# Nanobody design against a Mycoplasma DUF951 domain-containing protein

Target sequence: MISPQDYQLGTIITLKKPHPSKTIEWEVVRLGLDIKLKSTTVENTYIIMERPSFHKRVKLIIKK

Starting nanobody, numbered sequentially along its chain: QVQLQESGGGLVQAGGSLRLSCAASGSISSIRSMGWYRQAPGKEREFVAGIYSGGITDYADSVKGRFTISRDNDTVYLQMNSLKPEDTAVYYCAAAAKDEANPGGVIDYWGQGTQVTVSS

The two are predicted to dock like this:
Amino acid sequence: MISPQDYQLGTIITLKKPHPSKTIEWEVVRLGLDIKLKSTTVENTYIIMERPSFHKRVKLIIKK
Amino acid sequence: QVQLQESGGGLVQAGGSLRLSCAASGSISSIRSMGWYRQAPGKEREFVAGIYSGGITDYADSVKGRFTISRDNDTVYLQMNSLKPEDTAVYYCAAAAKDEANPGGVIDYWGQGTQVTVSS
């Protein structure tokens, strides 16, 4: 499980999938109590999650 | 709007303890999580601890086992034990509130900070 030191603004990650659908590369664009993620491939696509949920859901850090 | 006010900072000897408090006021019904950041001179602001939905907590690795976050309604606390000189920083209260105008959105609020100084 990742910790707060493992990511910063601009970090690129993938998330664990509920099913094999599409590319899930996400850029960290806001670091608060919640983490805001922007899709690197799908225009104007964002998700927000609480830090504990984010730590559970990250599969890979592609770019730190 | 939400206002956050920290208290409890001060000067303490290494190995000592402090308890920070942060009271939220204003549009407090929208707050869903609260926490603490800190900023040492010449460094970037860093996450310290958060308390989230269902009472779930998270901590920076550098404070795990020494700091405890807790919350009572609109007041969040940070119990800081076994303090080290490297814990010296301005500590900022943070809150995440639902953005009622934008479903799924979150608004971040920050306090003005309270100084914690740990002498050796």

All structures and binding effects described here come from computational prediction, and none has been measured.

## The CDR loops around target L33 and E50

The first step swaps R32S, S33T, Y52K and G104N in the nanobody, and the variant ranks far worse than the start. In CDR1, R32 originally forms a salt bridge with target D34. In CDR2, Y52 hydrogen-bonds to the backbone of target L33 and lies against target L33, E50, R51 and P52. Serine lacks the charge and lysine the broad ring, so both losses may matter. The variant cannot be placed reliably on the target, however, and its own contacts are unknown.

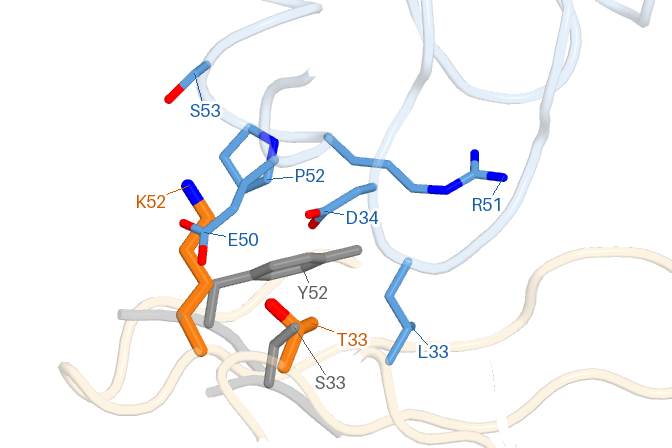
Y52K and S33T overlaid on the starting pose near target L33, D34 and E50, with old side chains gray, new ones orange and target residues blue. Each close-up shows one of several predicted models, with close polar atoms joined by dashes; the text counts only contacts that most of the models share.

With R32H, G50I and V106E, predicted affinity decreases sharply. In CDR3, V106 rests against target D34 and I48 while its backbone hydrogen-bonds to target R30. No dependable pose emerges, but glutamate would bring a negative charge toward that aspartate just as the arginine pairing with it is removed.

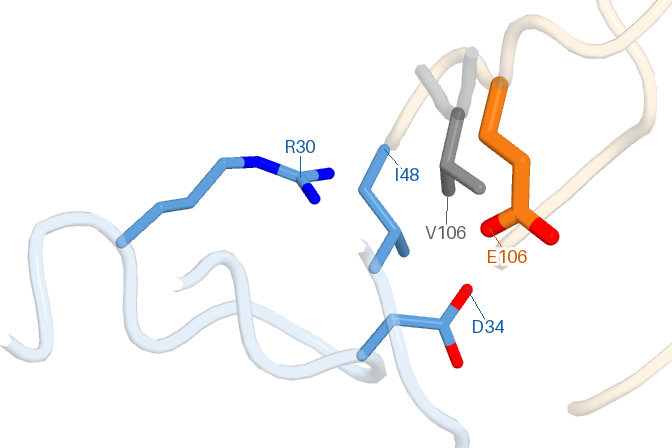
V106E beside target R30, D34 and I48.

Combining G35F, Y52H and S53R also ranks far worse, leaving the binding geometry uncertain. Binder G35 only grazes target L33, and a phenyl ring may not fit there. Arginine could in principle pair with target E50, but it is much longer than the serine whose hydrogen bond it would replace.

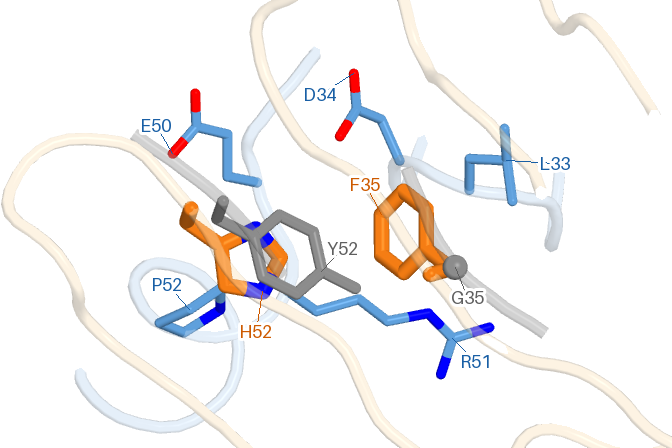
Y52H and G35F near target L33, E50 and P52.

The pair D58N and A96F is predicted to bind more weakly. Binder A96 sits against target L33, whereas D58 only skims target P4, R51, P52 and H55. The new contacts are unresolved, so crowding of the leucine and loss of charge near the arginine both remain possible causes.

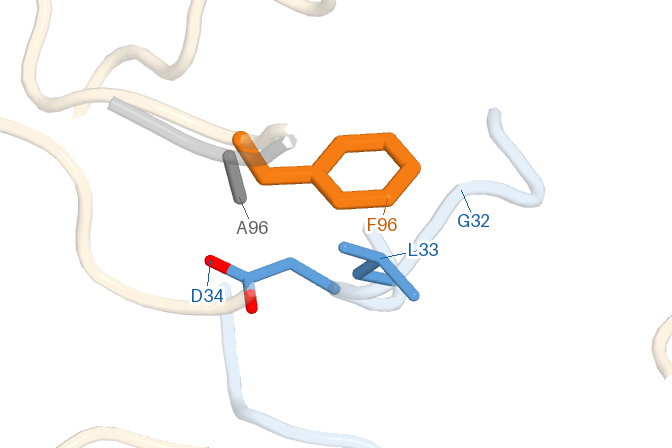
A96F superimposed on the starting pose beside target G32, L33 and D34.

The next step introduces R32V, S53D, A96K and D108S, and ranks worse. It removes the side chains that form salt bridges with target D34 and R30. Although no reliable placement is found, the original pose would also put an acid beside target E50 and a charged lysine against the nonpolar target L33.

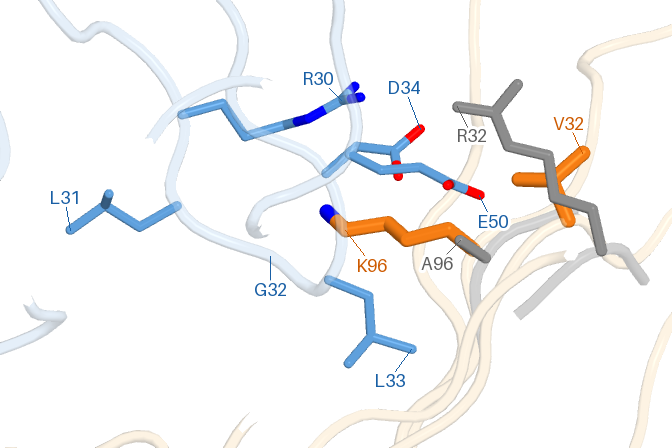
A96K and R32V laid onto the starting pose near target L33, D34 and E50.

After G50V, Y52H, D58P and Y59S, the modelled interface deteriorates severely and has no clear arrangement. Of these CDR2 residues, only Y52 makes substantial contact beforehand. Its replacement may be costly, but losing a glycine and adding a proline could also distort the supporting backbone.

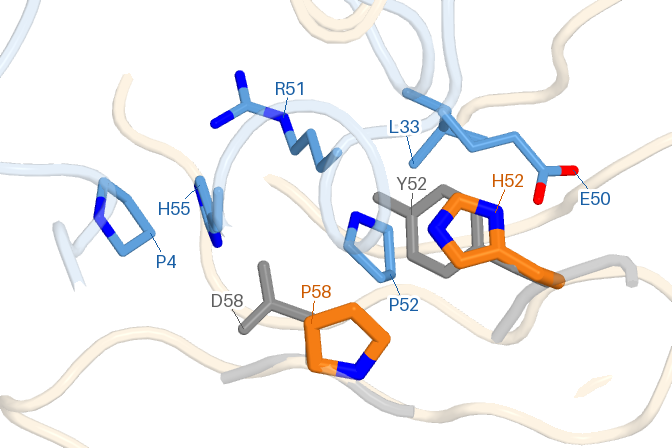
Y52H and D58P in the starting pose, with target L33, E50, R51 and P52.

A variant carrying S33W, M34S, Y52F and A94D ranks far worse. Phenylalanine keeps the ring of Y52 but lacks its hydrogen-bonding hydroxyl, and aspartate puts a charge where A94 meets target L33. Tryptophan adds bulk near the same leucine. With no trustworthy pose, these possible costs cannot be separated.

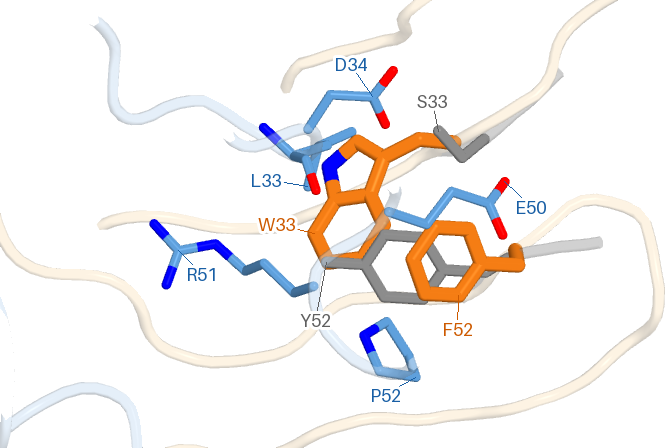
Y52F and S33W overlaid on the starting pose beside target L33, D34 and E50.

M34V with Y52R is predicted to bind much more weakly, so the start remains the best design so far. Binder M34 hardly contacts the target, which directs suspicion toward the new arginine and its nearness to target R51. The complex is unresolved, though, and an effect of valine on the nanobody's core is also possible.

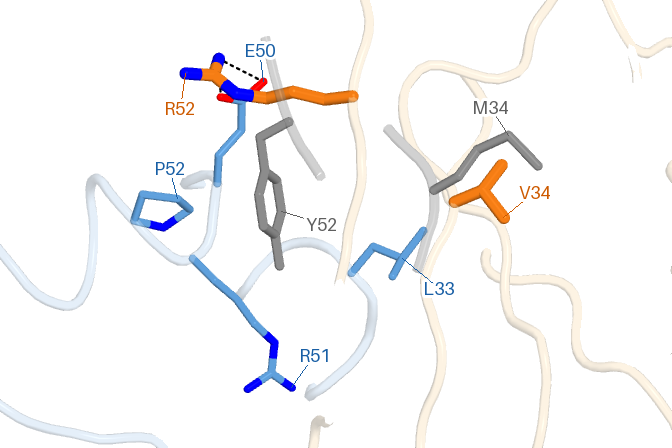
Y52R and M34V with target L33, E50, R51 and P52.

## CDR2 and CDR3 along target I48 to P52

Swapping S53P and G104L increases predicted affinity greatly, and this becomes the best design so far. Proline gives up the serine's hydrogen bond to target E50, and leucine, like the glycine before it, only brushes target I48. Elsewhere, binder S33 now packs against target L33. Proline might steady the loop, but the contacts do not explain so large a gain.

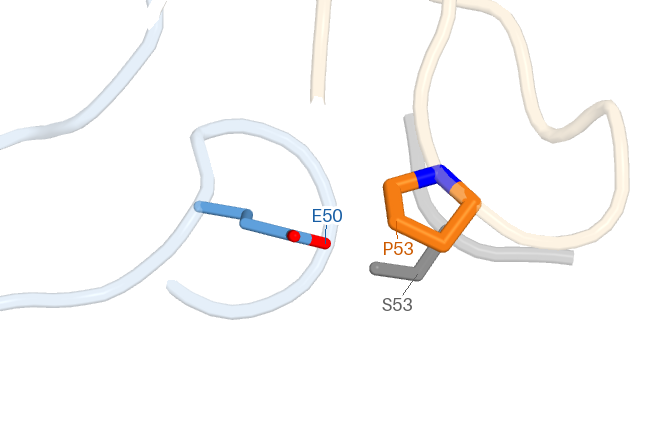
S53P beside target E50.

Applied to that design, P53S, D58E, L104G and G105N rank better still and are carried forward. The two preceding swaps are thereby reversed, leaving only D58E and G105N as differences from the start. E58 forms a salt bridge with target R51 and packs against target R51 and P52, plausibly because its extra methylene supplies reach that aspartate lacks. N105 makes only glancing contacts.

The restored binder S53 hydrogen-bonds to target E50 through both backbone and side chain, and binder S33 bonds to it too. Meanwhile, Y52 gains packing against target R51 but loses its bond to target L33. In the framework, Y37 loses its bond to target R51, and F47 its packing against target P4. The new salt bridge is an appealing explanation for the net gain, but it is not isolated.

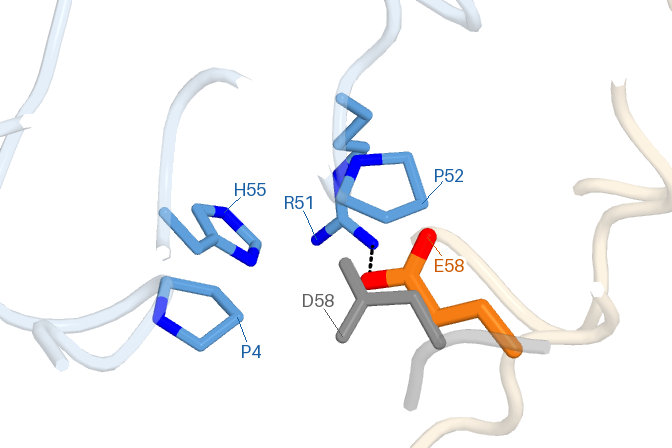
D58E among target P4, R51, P52 and H55.

With Y52Q, K98L and E100Y, the modelled interface improves again, and all three swaps enter the best design so far. Q52 recovers the hydrogen bond to the backbone of target L33 and still lies against target E50 and P52, although the tyrosine's packing against target L33 and R51 is gone. A flexible, neutral amide may reach that backbone more easily.

Binder R32, D108 and W110 gain packing against target E50, R30 and G32, respectively, while binder S33 loses its bond to target E50. CDR3 positions 98 and 100 make no persistent contact before or after. This points toward Q52 without excluding an indirect contribution from the other swaps.

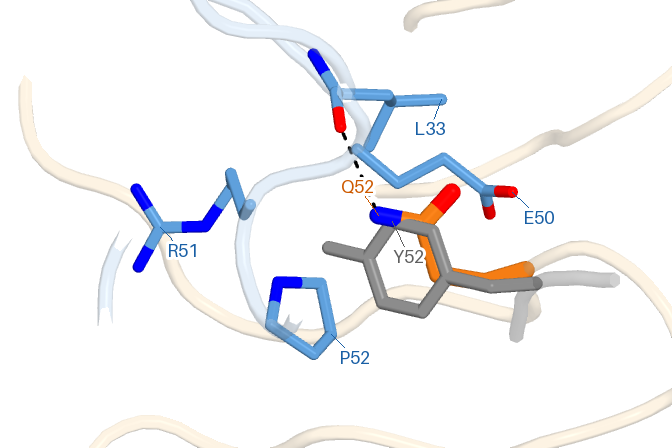
Y52Q beside target L33, E50, R51 and P52.

## The charged residues surrounding target L33

Against this design, R32I, M34A and S53D rank far worse. By now binder R32 forms salt bridges with both target D34 and E50. No convincing pose is obtained, but removing that positive charge and turning a hydrogen-bond donor into an acid probably leaves the nanobody poorly matched to this acidic patch.

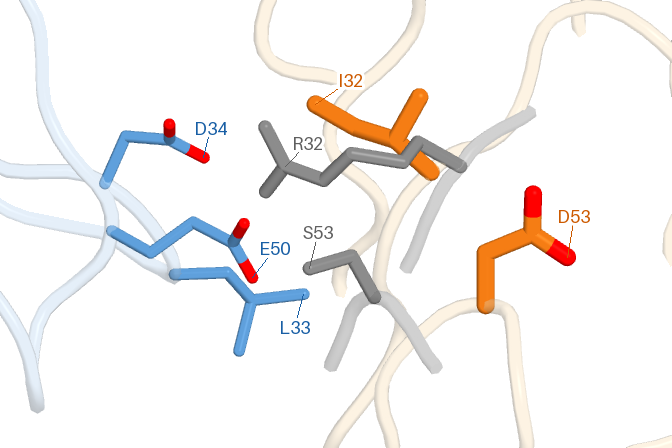
R32I and S53D superimposed on the earlier pose near target L33, D34 and E50.

S53N, E58D and D108T together cause a large decrease in predicted affinity. Each alters a polar partner: S53 for target E50, E58 for target R51, and D108 for target R30. The new geometry is uncertain, but threonine cannot form a salt bridge, and aspartate at position 58 may again fall short.

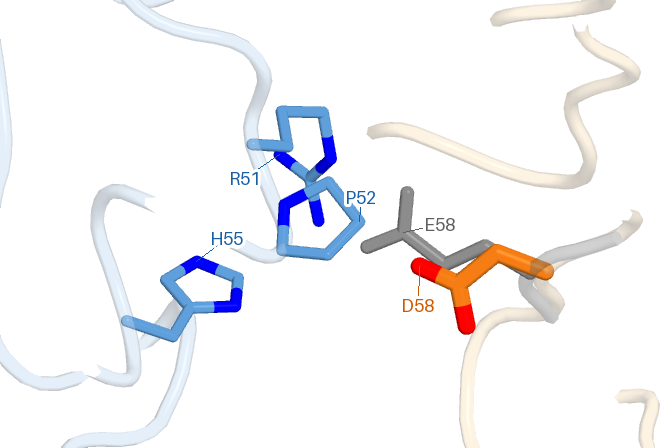
E58D laid onto the earlier pose beside target R51, P52 and H55.

The step combining R32H, S53K, E58S and V106R is predicted to bind far more weakly. It replaces the salt-bridging R32 and E58, and puts long cations where the compact S53 and V106 fit. No reliable complex results, suggesting that new positive charges near target D34 and E50 do not make up for the specific contacts lost.

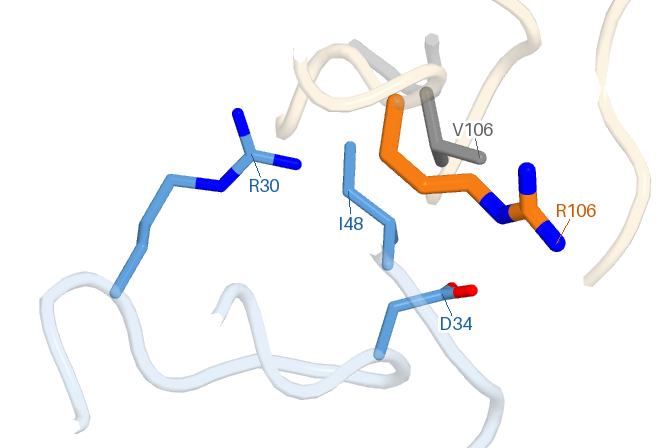
V106R in the earlier pose, with target R30, D34 and I48.

The modelled interface deteriorates greatly with R32K, S33L, G35V and A96I. Binder S33 and A96 pack against target L33, with G35 close by, so enlarging all three may fill the space that the leucine occupies. Lysine keeps the charge but may span two acids less well than arginine. Neither inference can be checked without a settled pose.

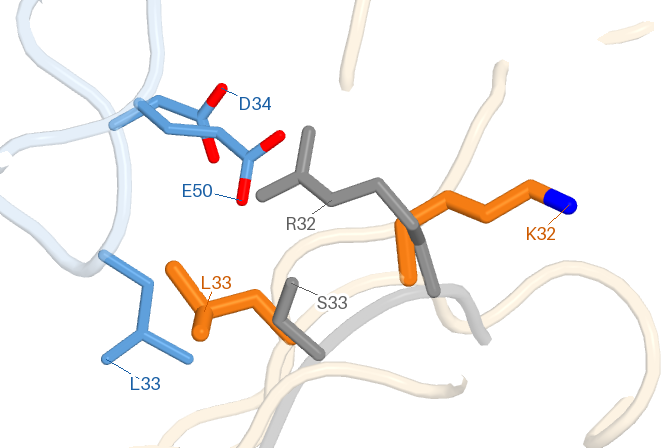
R32K and S33L overlaid on the earlier pose near target L33, D34 and E50.

M34W, Q52K and A95Y likewise rank far worse, with the placement again uncertain. Lysine replaces the amide at the backbone of target L33 and brings positive charge near target R51. Binder M34 and A95 scarcely meet the target, so large aromatic rings there may instead disturb the nanobody's own packing.

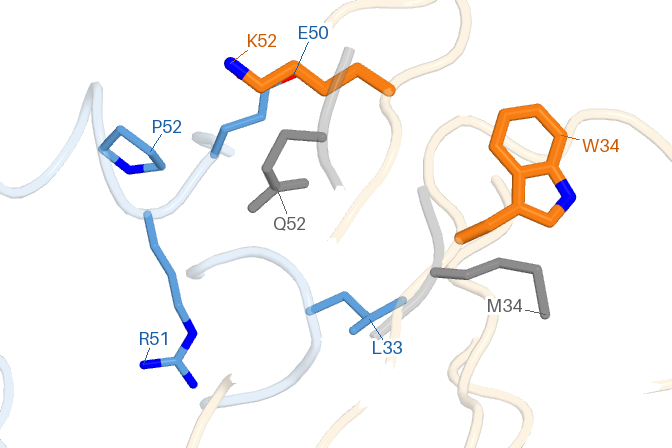
Q52K and M34W with target L33, E50, R51 and P52.

## The interface as a whole

The best design overall carries Y52Q, D58E, K98L, E100Y and G105N. It ranks far better than the start, and its interface is predicted with confidence.

Final sequence: QVQLQESGGGLVQAGGSLRLSCAASGSISSIRSMGWYRQAPGKEREFVAGIQSGGITEYADSVKGRFTISRDNDTVYLQMNSLKPEDTAVYYCAAAALDYANPGNVIDYWGQGTQVTVSS

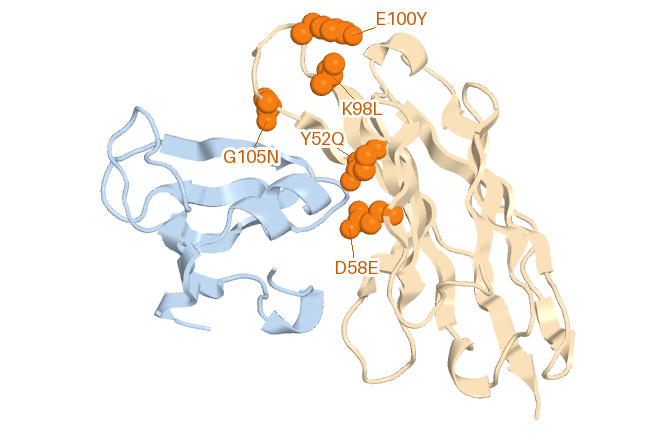
The final complex, with the target pale blue, the binder pale orange and side chains that differ from the start as orange spheres.

The predictions favor a binder that receives target L33 among small side chains, here S33, A94 and A96, and complements the charges around it. Binder R32 pairs with target D34 and E50, E58 reaches target R51, and D108 pairs with target R30. Neutral polar residues suit CDR2, where Q52 bonds to the backbone of target L33 and S53 to target E50, although proline at 53 also appears in an improved design. The compact V106 lies against target D34 and I48. Framework aromatics complete the surface, with Y37 and W110 on target G32 and F47 on target R51.

The predictions disfavor variants that add bulk or charge around target L33, replace binder R32 or D108, place a cation at binder position 52, or put a charge at binder position 53 or 106. Because every step combines swaps, these preferences are better supported as a pattern than as rules for single residues.